A methionine on a helix of the target, flanked by two arginines and an isoleucine, offers a binder a flexible hydrophobic surface with positive charge right beside it. The target is a sensor of an ECF-type sigma factor from Cytophagia, possibly a single domain of it, and the binder is a three-helix miniprotein of 64 residues. Every structure and outcome here is computed, and none has been measured.

Target sequence: MTLNTSIIKNMKLIYTGLILLACTLSFAQQGDERGKNRQEELERLKAARVAFLSNRLQLDVNTAQKFWPIFNEYETKKEALGKKYNEQKKVLVSESGWRNMSDTNADKMLDIYLDQKQAELDLEKEYLTRFNKVLDKGQIWMVIRIDSDFRRSLMKRISDRDAPPHNDSKGGGRHEEPQQKN

Starting binder: DKYEEVKRKAEALVEYFLDNYGDDLTIEEIADRVLEVMRELNYDGFTDDELLLIIIAALKKELN

Here is the predicted structure of the unmutated complex.
């Protein structure tokens, strides 16, 4: 049995090239180069998720023009909500560490935990109602499942691409840099 | 610096789940569990997308 991994070497190749270039320039700008590279990867991931959802929904132009702004607003608010509560939890953890948390701080952490769950549920309920104004319920279910379904599709590509049949010889598939990099 | 700490944690988690549950869990299931743990430890405000990219890189490194 093999989880043979002659797989997504294109992504490693891009990383390897950028890292090598940064090493020749060194200095304080190595941090800036890695941050720029991560930002580009993040943008590609977000675009791929949108394309994945778009391909599944198959919305006509009029519906898409109504749906995507609502979806983007929901995603933005969901991210902001997570950051808000993470900041609150960070304060309590940095004061004492989670292992030495006082009963008072543990009580506050439990309140934050419950408040966050309630706020996330409330946000989701609001946006399910707004999605239902432009989508049917089967389509809304695809939207709800997008993160897990997209994640699943990416992981299946990693698992199943042990050896793409004919395209192995195309890429720098032999260029190995799996071990070390940064 | 904080990004590199999160990367090292993801690599450790991926290695842990593969070493202890690799015969029982699919790669997808391992990724889901690593993501859930990293969300719980995410006090620095990384988005799920950032965490996912970190987990993908950790999986590729370990599965070589």
């Amino acid at each position: 049995m093999t989880l043979n991994t002659s797989i997504i070497k294109n992504m490693k190749l891009i990383y390897t090239g950028l890292i090598l270039l940064a090493c020749t320039l060194s200095f304080a700008q190595q941090g800036d180069e890695r941050g720029k590279n991560r930002q580009e990867e993040l943008e590609r991931l977000k675009a791929a998720r949108v394309a994945f959802l778009s391909n599944r929904l198959q919305l006509d132009v009029n519906t898409a023009q109504k749906f995507w702004p609502i979806f983007n607003e929901y995603e933005t608010k969901k991210e902001a909500l997570g950051k808000k509560y993470n900041e609150q939890k960070k304060v309590l953890v940095s004061e004492s560490g989670w292992r030495n948390m006082s009963d008072t701080n543990a009580d506050k952490m439990l309140d934050i935990y419950l408040d966050q769950k309630q706020a996330e549920l409330d946000l989701e309920k609001e946006y399910l109602t707004r999605f239902n104004k432009v989508l049917d319920k089967g389509q809304i279910w695809m939207v709800i499942r997008i993160d897990s379904d997209f994640r699943r599709s990416l992981m299946k590509r990693i698992s199943d691409r042990d050896a793409p049949p004919h395209n192995d010889s195309k890429g720098g598939g032999r260029h190995e840099e799996p071990q070390q990099k940064n | 610096d904080k990004y590199e700490e999160v990367k090292r944690k993801a690599e450790a988690l991926v290695e842990y789940f593969l070493d202890n549950y690799g015969d029982d869990l699919t790669i997808e299931e391992i990724a889901d569990r690593v993501l859930e743990v990293m969300r719980e430890l995410n006090y620095d405000g990384f988005t799920d997308d950032e965490l996912l990219l970190i987990i993908i890189a950790a999986l590729k490194k370990e599965l070589n």

In the starting model, binder helices 2 and 3 both meet that methionine, target Met155, and helix 3 also lies along target Leu42 and Leu45. Each trial makes substitutions in the template, meaning the best binder design so far.

## Trial 1: Positions 2, 27 and 49

With p.Lys2Gln + p.Ile27Val + p.Asp49Glu, the modelled interaction gets weaker. In the template, binder Asp49 on helix 3 rests against target Leu45 and forms a salt bridge with Arg49. Glutamate keeps the charge but reaches farther, which may spoil that fit. The variant has no reliable pose, however, and the other substitutions could contribute.

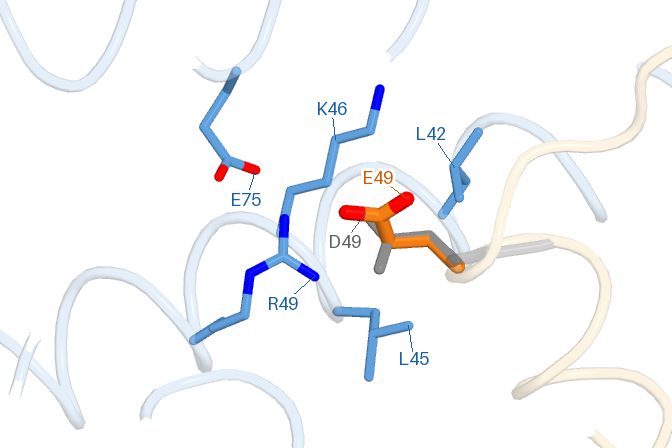
The p.Asp49Glu variant laid onto the template's pose near target Leu45 and Arg49, with the old side chain gray, the new one orange and target residues blue. The close-ups each come from a single predicted structure, whose polar contacts are dashed; the text counts only contacts that most of the models share.

## Trial 2: Positions 27, 43 and 47

The combination p.Ile27Leu + p.Tyr43Pro + p.Thr47Ile leaves predicted binding about the same, so the template stays. In a shifted pose, binder Leu27 settles against target Met155 and Ser159, and binder Ile47 against Glu79 and Lys83, where their predecessors hardly made contact. In the binder's loop, Pro43 keeps the tyrosine's contact with target Val93 but loses Lys89. Gains and losses may cancel.

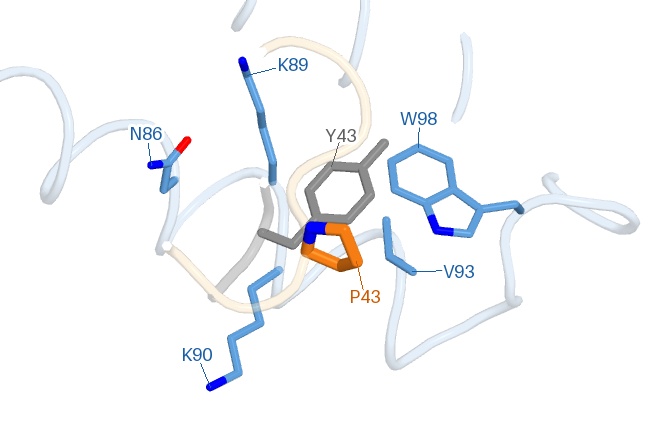
The p.Tyr43Pro substitution beside target Lys89, Lys90 and Val93.

## Trial 3: Positions 2, 32 and 49

A design carrying p.Lys2Gln + p.Asp32Trp + p.Asp49Tyr is expected to be a much weaker binder. Binder Asp32 and Asp49 pair with target Arg151 and Arg49, respectively. Bulky, neutral aromatics cannot replace those salt bridges, a plausible reason why no convincing complex emerges.

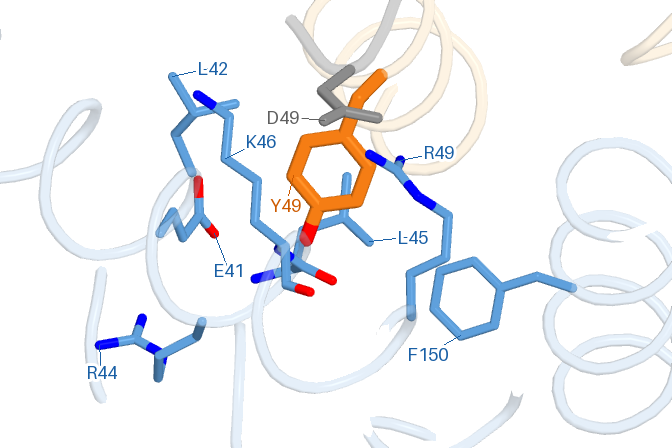
The p.Asp49Tyr substitution overlaid on the template's pose, near target Leu45 and Arg49.

## Trial 4: Position 41

On its own, p.Leu41Asp is predicted to improve binding, and it enters the template. Neither side chain at this position on binder helix 2 holds a lasting contact with the target. The pose shifts, but the contacts do not explain the gain.

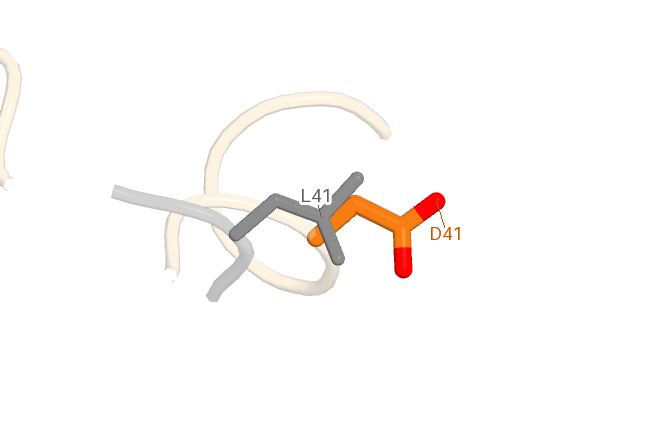
The p.Leu41Asp substitution, with no target residue near enough to draw.

## Trial 5: Positions 25, 49 and 53

After p.Leu25Lys + p.Asp49Gly + p.Leu53Arg, the modelled interaction gets far weaker. Binder Leu53 normally nestles among target Glu41, Leu42 and Leu45, a partly hydrophobic patch that may resist a charged arginine. Glycine at binder position 49 removes the acid that pairs with target Arg49 and can destabilize a helix. The variant cannot be placed reliably, so both explanations are inferences.

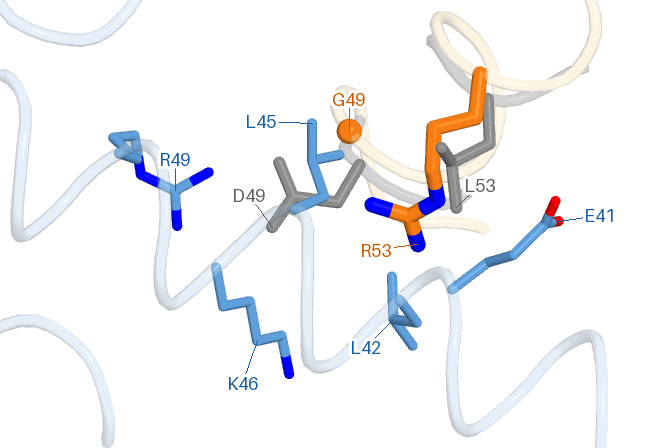
The p.Leu53Arg + p.Asp49Gly substitutions on the template's pose, facing target Leu42, Leu45 and Arg49.

## Trial 6: Positions 18, 28 and 49

Introducing p.Leu18Phe + p.Glu28Lys + p.Asp49Val is predicted to impair binding severely. Binder Glu28 lies against target Arg152 and Met155, where a lysine could be repelled by the arginine. Valine at binder position 49 might suit target Leu45 but offers Arg49 no charge partner. No dependable pose is available to separate these effects.

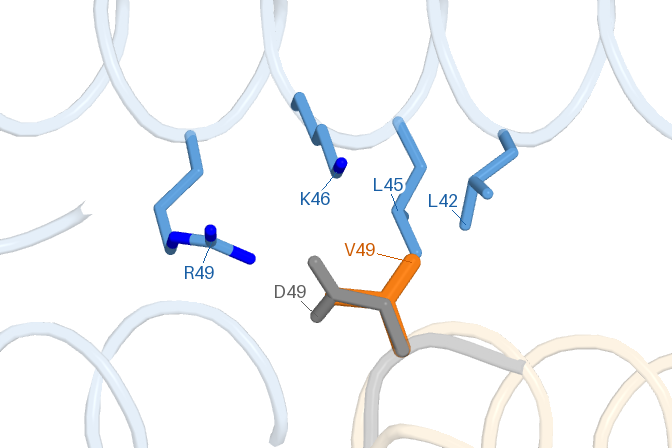
The p.Asp49Val substitution superimposed on the template's pose, by target Leu45 and Arg49.

## Trial 7: Positions 13, 31 and 39

With p.Leu13Glu + p.Ala31Asn + p.Arg39Ser, the modelled interaction gets stronger, and all three are carried forward. Binder Arg39 on helix 2 sits near target Arg151, so serine may relieve repulsion between like charges. Binder Asn31 touches target Met155 as alanine does, while position 13 has no consistent partner. The pose also moves, and no single substitution can take the credit.

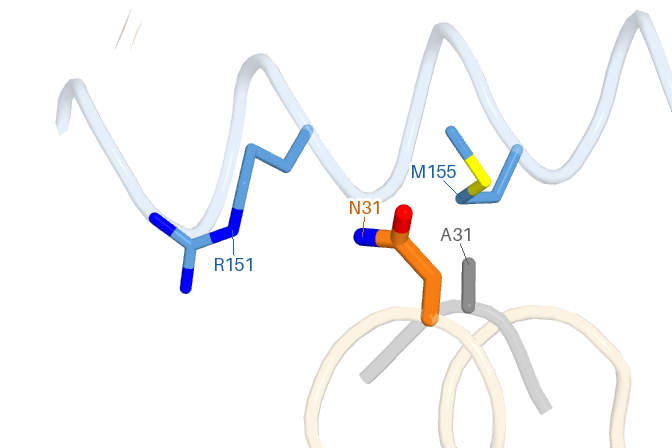
The p.Ala31Asn substitution next to target Arg151 and Met155.

## Trial 8: Position 28

The p.Glu28His variant is expected to be a stronger binder and becomes the template. On helix 2, histidine preserves the packing against target Arg152 and Met155 and adds a hydrogen bond to Arg152. A ring that combines a flat surface with polar atoms may suit this mixed patch. An acid is evidently not always the favored neighbor for an arginine.

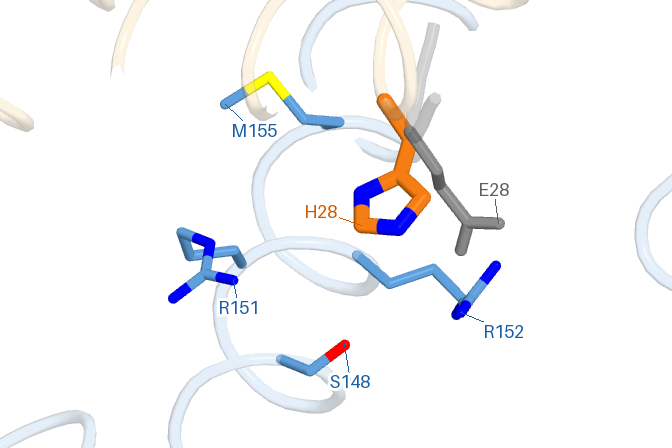
The p.Glu28His substitution with target Arg151, Arg152 and Met155.

## Trial 9: Positions 31, 45 and 50

Together, p.Asn31Lys + p.Gly45Asp + p.Glu50Ala are predicted to impair binding greatly. Binder Asn31 contacts target Met155, Glu50 contacts target Leu42, and Gly45 only grazes the target. A charge beside the methionine, a shorter side chain at the leucine or a less flexible loop could each be responsible, since the variant's placement is uncertain.

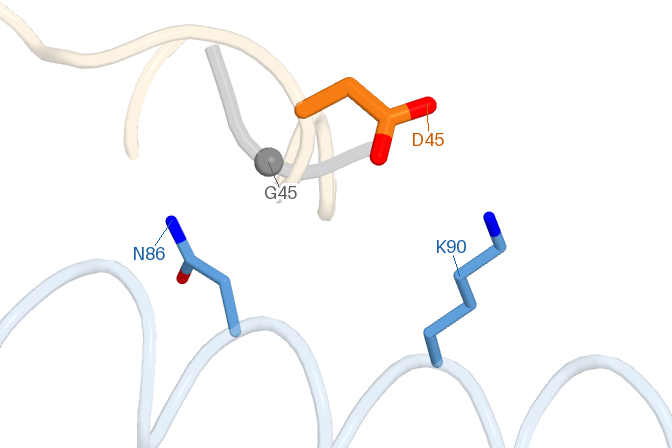
The p.Gly45Asp substitution laid onto the template's pose, near target Asn86 and Lys90.

## Trial 10: Positions 27, 35 and 42

The set p.Ile27His + p.Leu35Ala + p.Asn42Leu makes the modelled interaction much weaker. Binder position 27 trades packing on target Met155 for contact with Ser159, including a hydrogen bond, and Ala35 loses the leucine's contact with target Arg151. As the pose shifts, binder His28 loses its hydrogen bond to target Arg152, and binder Thr47 leaves Glu79. The new polar contact apparently cannot offset these losses.

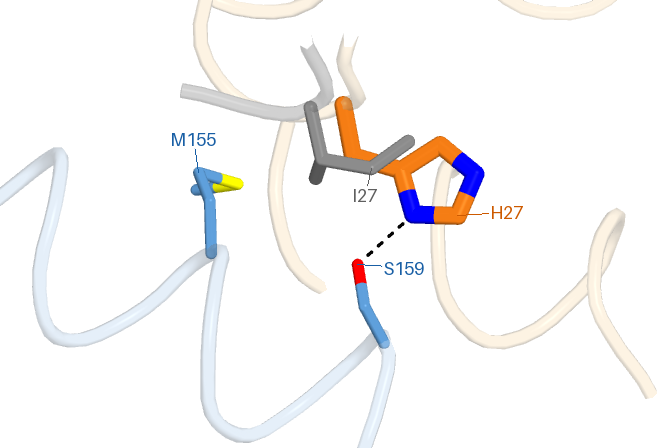
The p.Ile27His substitution beside target Met155 and Ser159.

## Trial 11: Positions 3, 27 and 47

Combining p.Tyr3Glu + p.Ile27His + p.Thr47Asn gives what is expected to be a far weaker binder. In the template, these positions lean on target Arg38, Met155 and Glu79, respectively. Every replacement is more polar, which may erode that packing, although there is no trustworthy pose to confirm it.

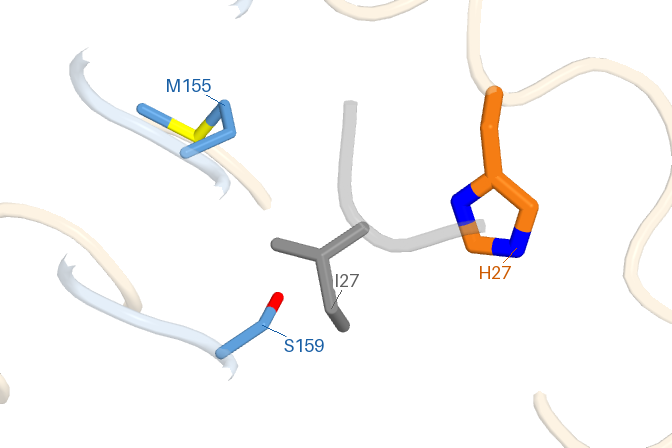
The p.Ile27His substitution overlaid on the template's pose, with target Met155 and Ser159.

## Trial 12: Positions 3, 41 and 63

Under p.Tyr3Phe + p.Asp41Pro + p.Leu63Met, the modelled interaction weakens sharply. Binder Phe3 still meets target Arg38, but Met63 only brushes target Asp162, where leucine packs. In the altered pose, binder Pro41 takes up target Lys89 and Val93, while binder Tyr43 loses both, along with Lys90. Proline may distort the end of helix 2 and displace the following loop.

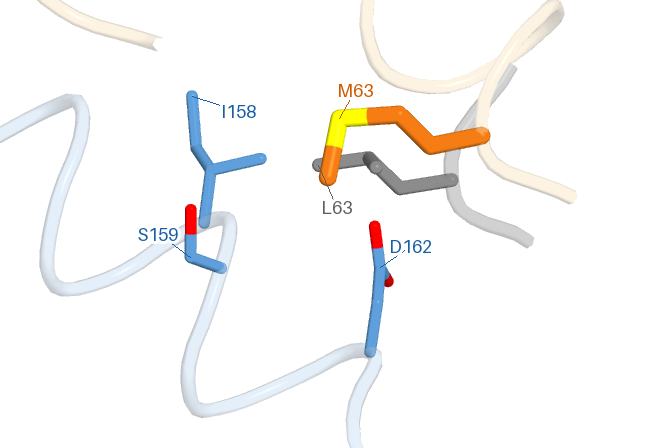
The p.Leu63Met substitution near target Ile158, Ser159 and Asp162.

## Trial 13: Positions 2, 32 and 64

The substitutions p.Lys2Asp + p.Asp32Glu + p.Asn64Gln are predicted to improve binding, and all join the template. Binder Glu32 retains the salt bridge with target Arg151, perhaps at a more comfortable reach. Neither Asp2 nor Gln64, at the binder's ends, engages the target steadily. A more negative binder might also suit this arginine-rich site, but the trial isolates neither effect.

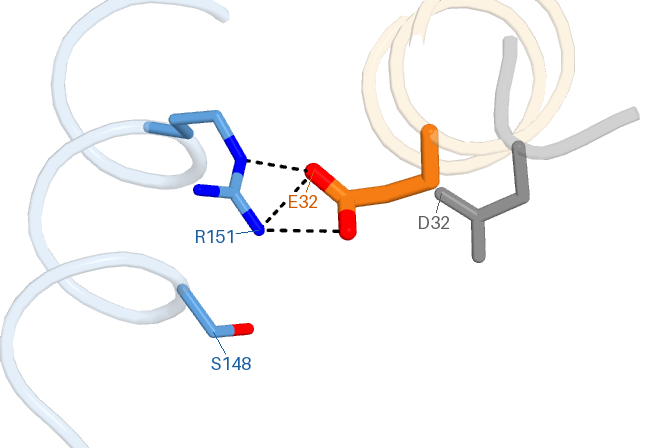
The p.Asp32Glu substitution facing target Ser148 and Arg151.

## Trial 14: Positions 24, 29 and 60

With p.Asp24Glu + p.Glu29Lys + p.Lys60Glu, the design is expected to bind far more weakly. Of the original residues, only binder Lys60 on helix 3 has a steady partner, target Ile158. Lysine's long hydrocarbon stem may provide packing that glutamate cannot match. The variant finds no clear pose, leaving the cause open.

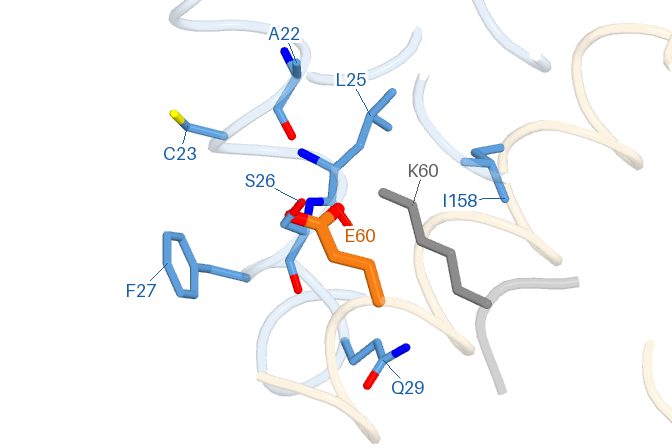
The p.Lys60Glu substitution on the template's pose, with target residues including Phe27 and Ile158.

## Trial 15: Position 43

By itself, p.Tyr43Pro is predicted to impair binding heavily. Binder Tyr43 spreads across target Lys89, Lys90 and Val93, whereas proline merely skims Lys90. The shifted pose gains a salt bridge from binder Glu4 to target Arg34, seemingly too little to replace the ring. The same substitution is tolerated in trial 2, perhaps because of the added packing from binder Leu27 and Ile47, or because that template differs.

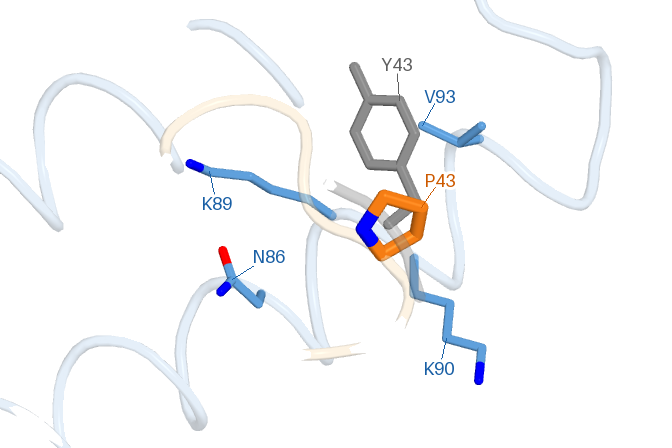
The p.Tyr43Pro substitution among target Asn86, Lys89, Lys90 and Val93.

## Trial 16: Positions 4, 23 and 29

Following p.Glu4Asp + p.Asp23Trp + p.Glu29Pro, the modelled interaction gets much weaker. The new side chains make only glancing contacts, yet the pose changes: binder Ile27 and His28 come off target Met155, and His28 also stops packing against Arg152. Proline may disturb the start of helix 2. New salt bridges to target Lys90 and Arg152 and a hydrogen bond to the Arg151 backbone do not appear to compensate.

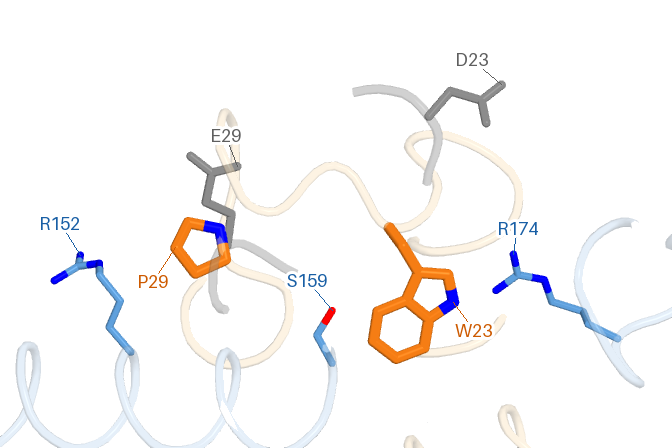
The p.Asp23Trp + p.Glu29Pro substitutions near target Arg152, Ser159 and Arg174, with the old binder laid onto the new pose.

## Trial 17: Position 38

The single substitution p.Met38Arg is expected to give a much weaker binder. Neither residue on binder helix 2 makes a stable target contact, so contacts do not account for the result. The pose moves, possibly because arginine upsets the binder's own packing.

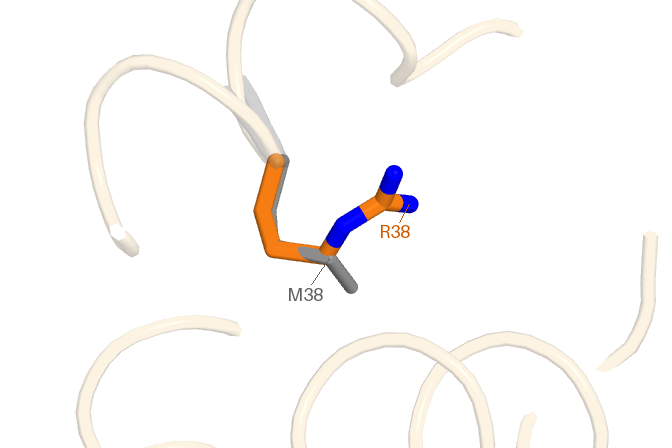
The p.Met38Arg substitution, with no target residue within drawing distance.

## Trial 18: Positions 29, 45 and 61

Applying p.Glu29Tyr + p.Gly45Asn + p.Lys61Glu is predicted to impair binding severely. Binder Gly45 lightly touches target Asn86, the other positions lack regular partners, and the variant has no credible pose. Contacts explain little here. Since trial 9 also replaces Gly45, the loop may need a backbone shape that glycine adopts most easily.

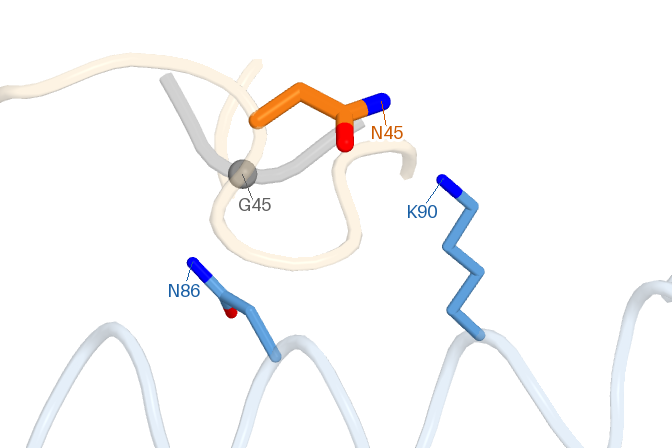
The p.Gly45Asn substitution superimposed on the template's pose, by target Asn86 and Lys90.

## What the target favors

The best design is the template from trial 13, predicted to bind far more strongly than the start. It carries p.Lys2Asp + p.Leu13Glu + p.Glu28His + p.Ala31Asn + p.Asp32Glu + p.Arg39Ser + p.Leu41Asp + p.Asn64Gln.

Final binder: DDYEEVKRKAEAEVEYFLDNYGDDLTIHEINERVLEVMSEDNYDGFTDDELLLIIIAALKKELQ

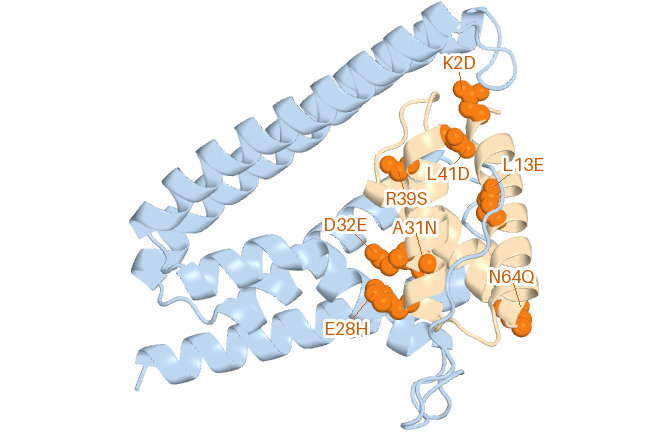
The whole final complex, with the target pale blue, the binder pale orange and side chains that differ from the start as orange spheres.

The predictions favor a binder that covers target Met155 with hydrophobic Ile27, Ile56 and Leu59, edged by His28 and Asn31. His28 keeps its packing in the final model, though its hydrogen bond is no longer evident. On helix 3, binder Leu52 and Leu53 cover the patch around target Leu45, and Lys60 reaches target Ile158. Binder Tyr3 rests on target Arg38, while the broad ring of Tyr43 suits target Lys89, Lys90 and Val93.

Acids are favored opposite target Arg151 and Arg49, supplied by binder Glu32 and Asp49. Every replacement of Asp49 accompanies weaker predicted binding, though always alongside other substitutions. The clearest things to avoid are proline in place of binder Tyr43 and arginine in place of Met38. With less certainty, the predictions also disfavor positive charge on the face of helix 2 that meets the target's arginines, proline within that helix, loss of Gly45, and trading hydrophobic packing for polar contacts.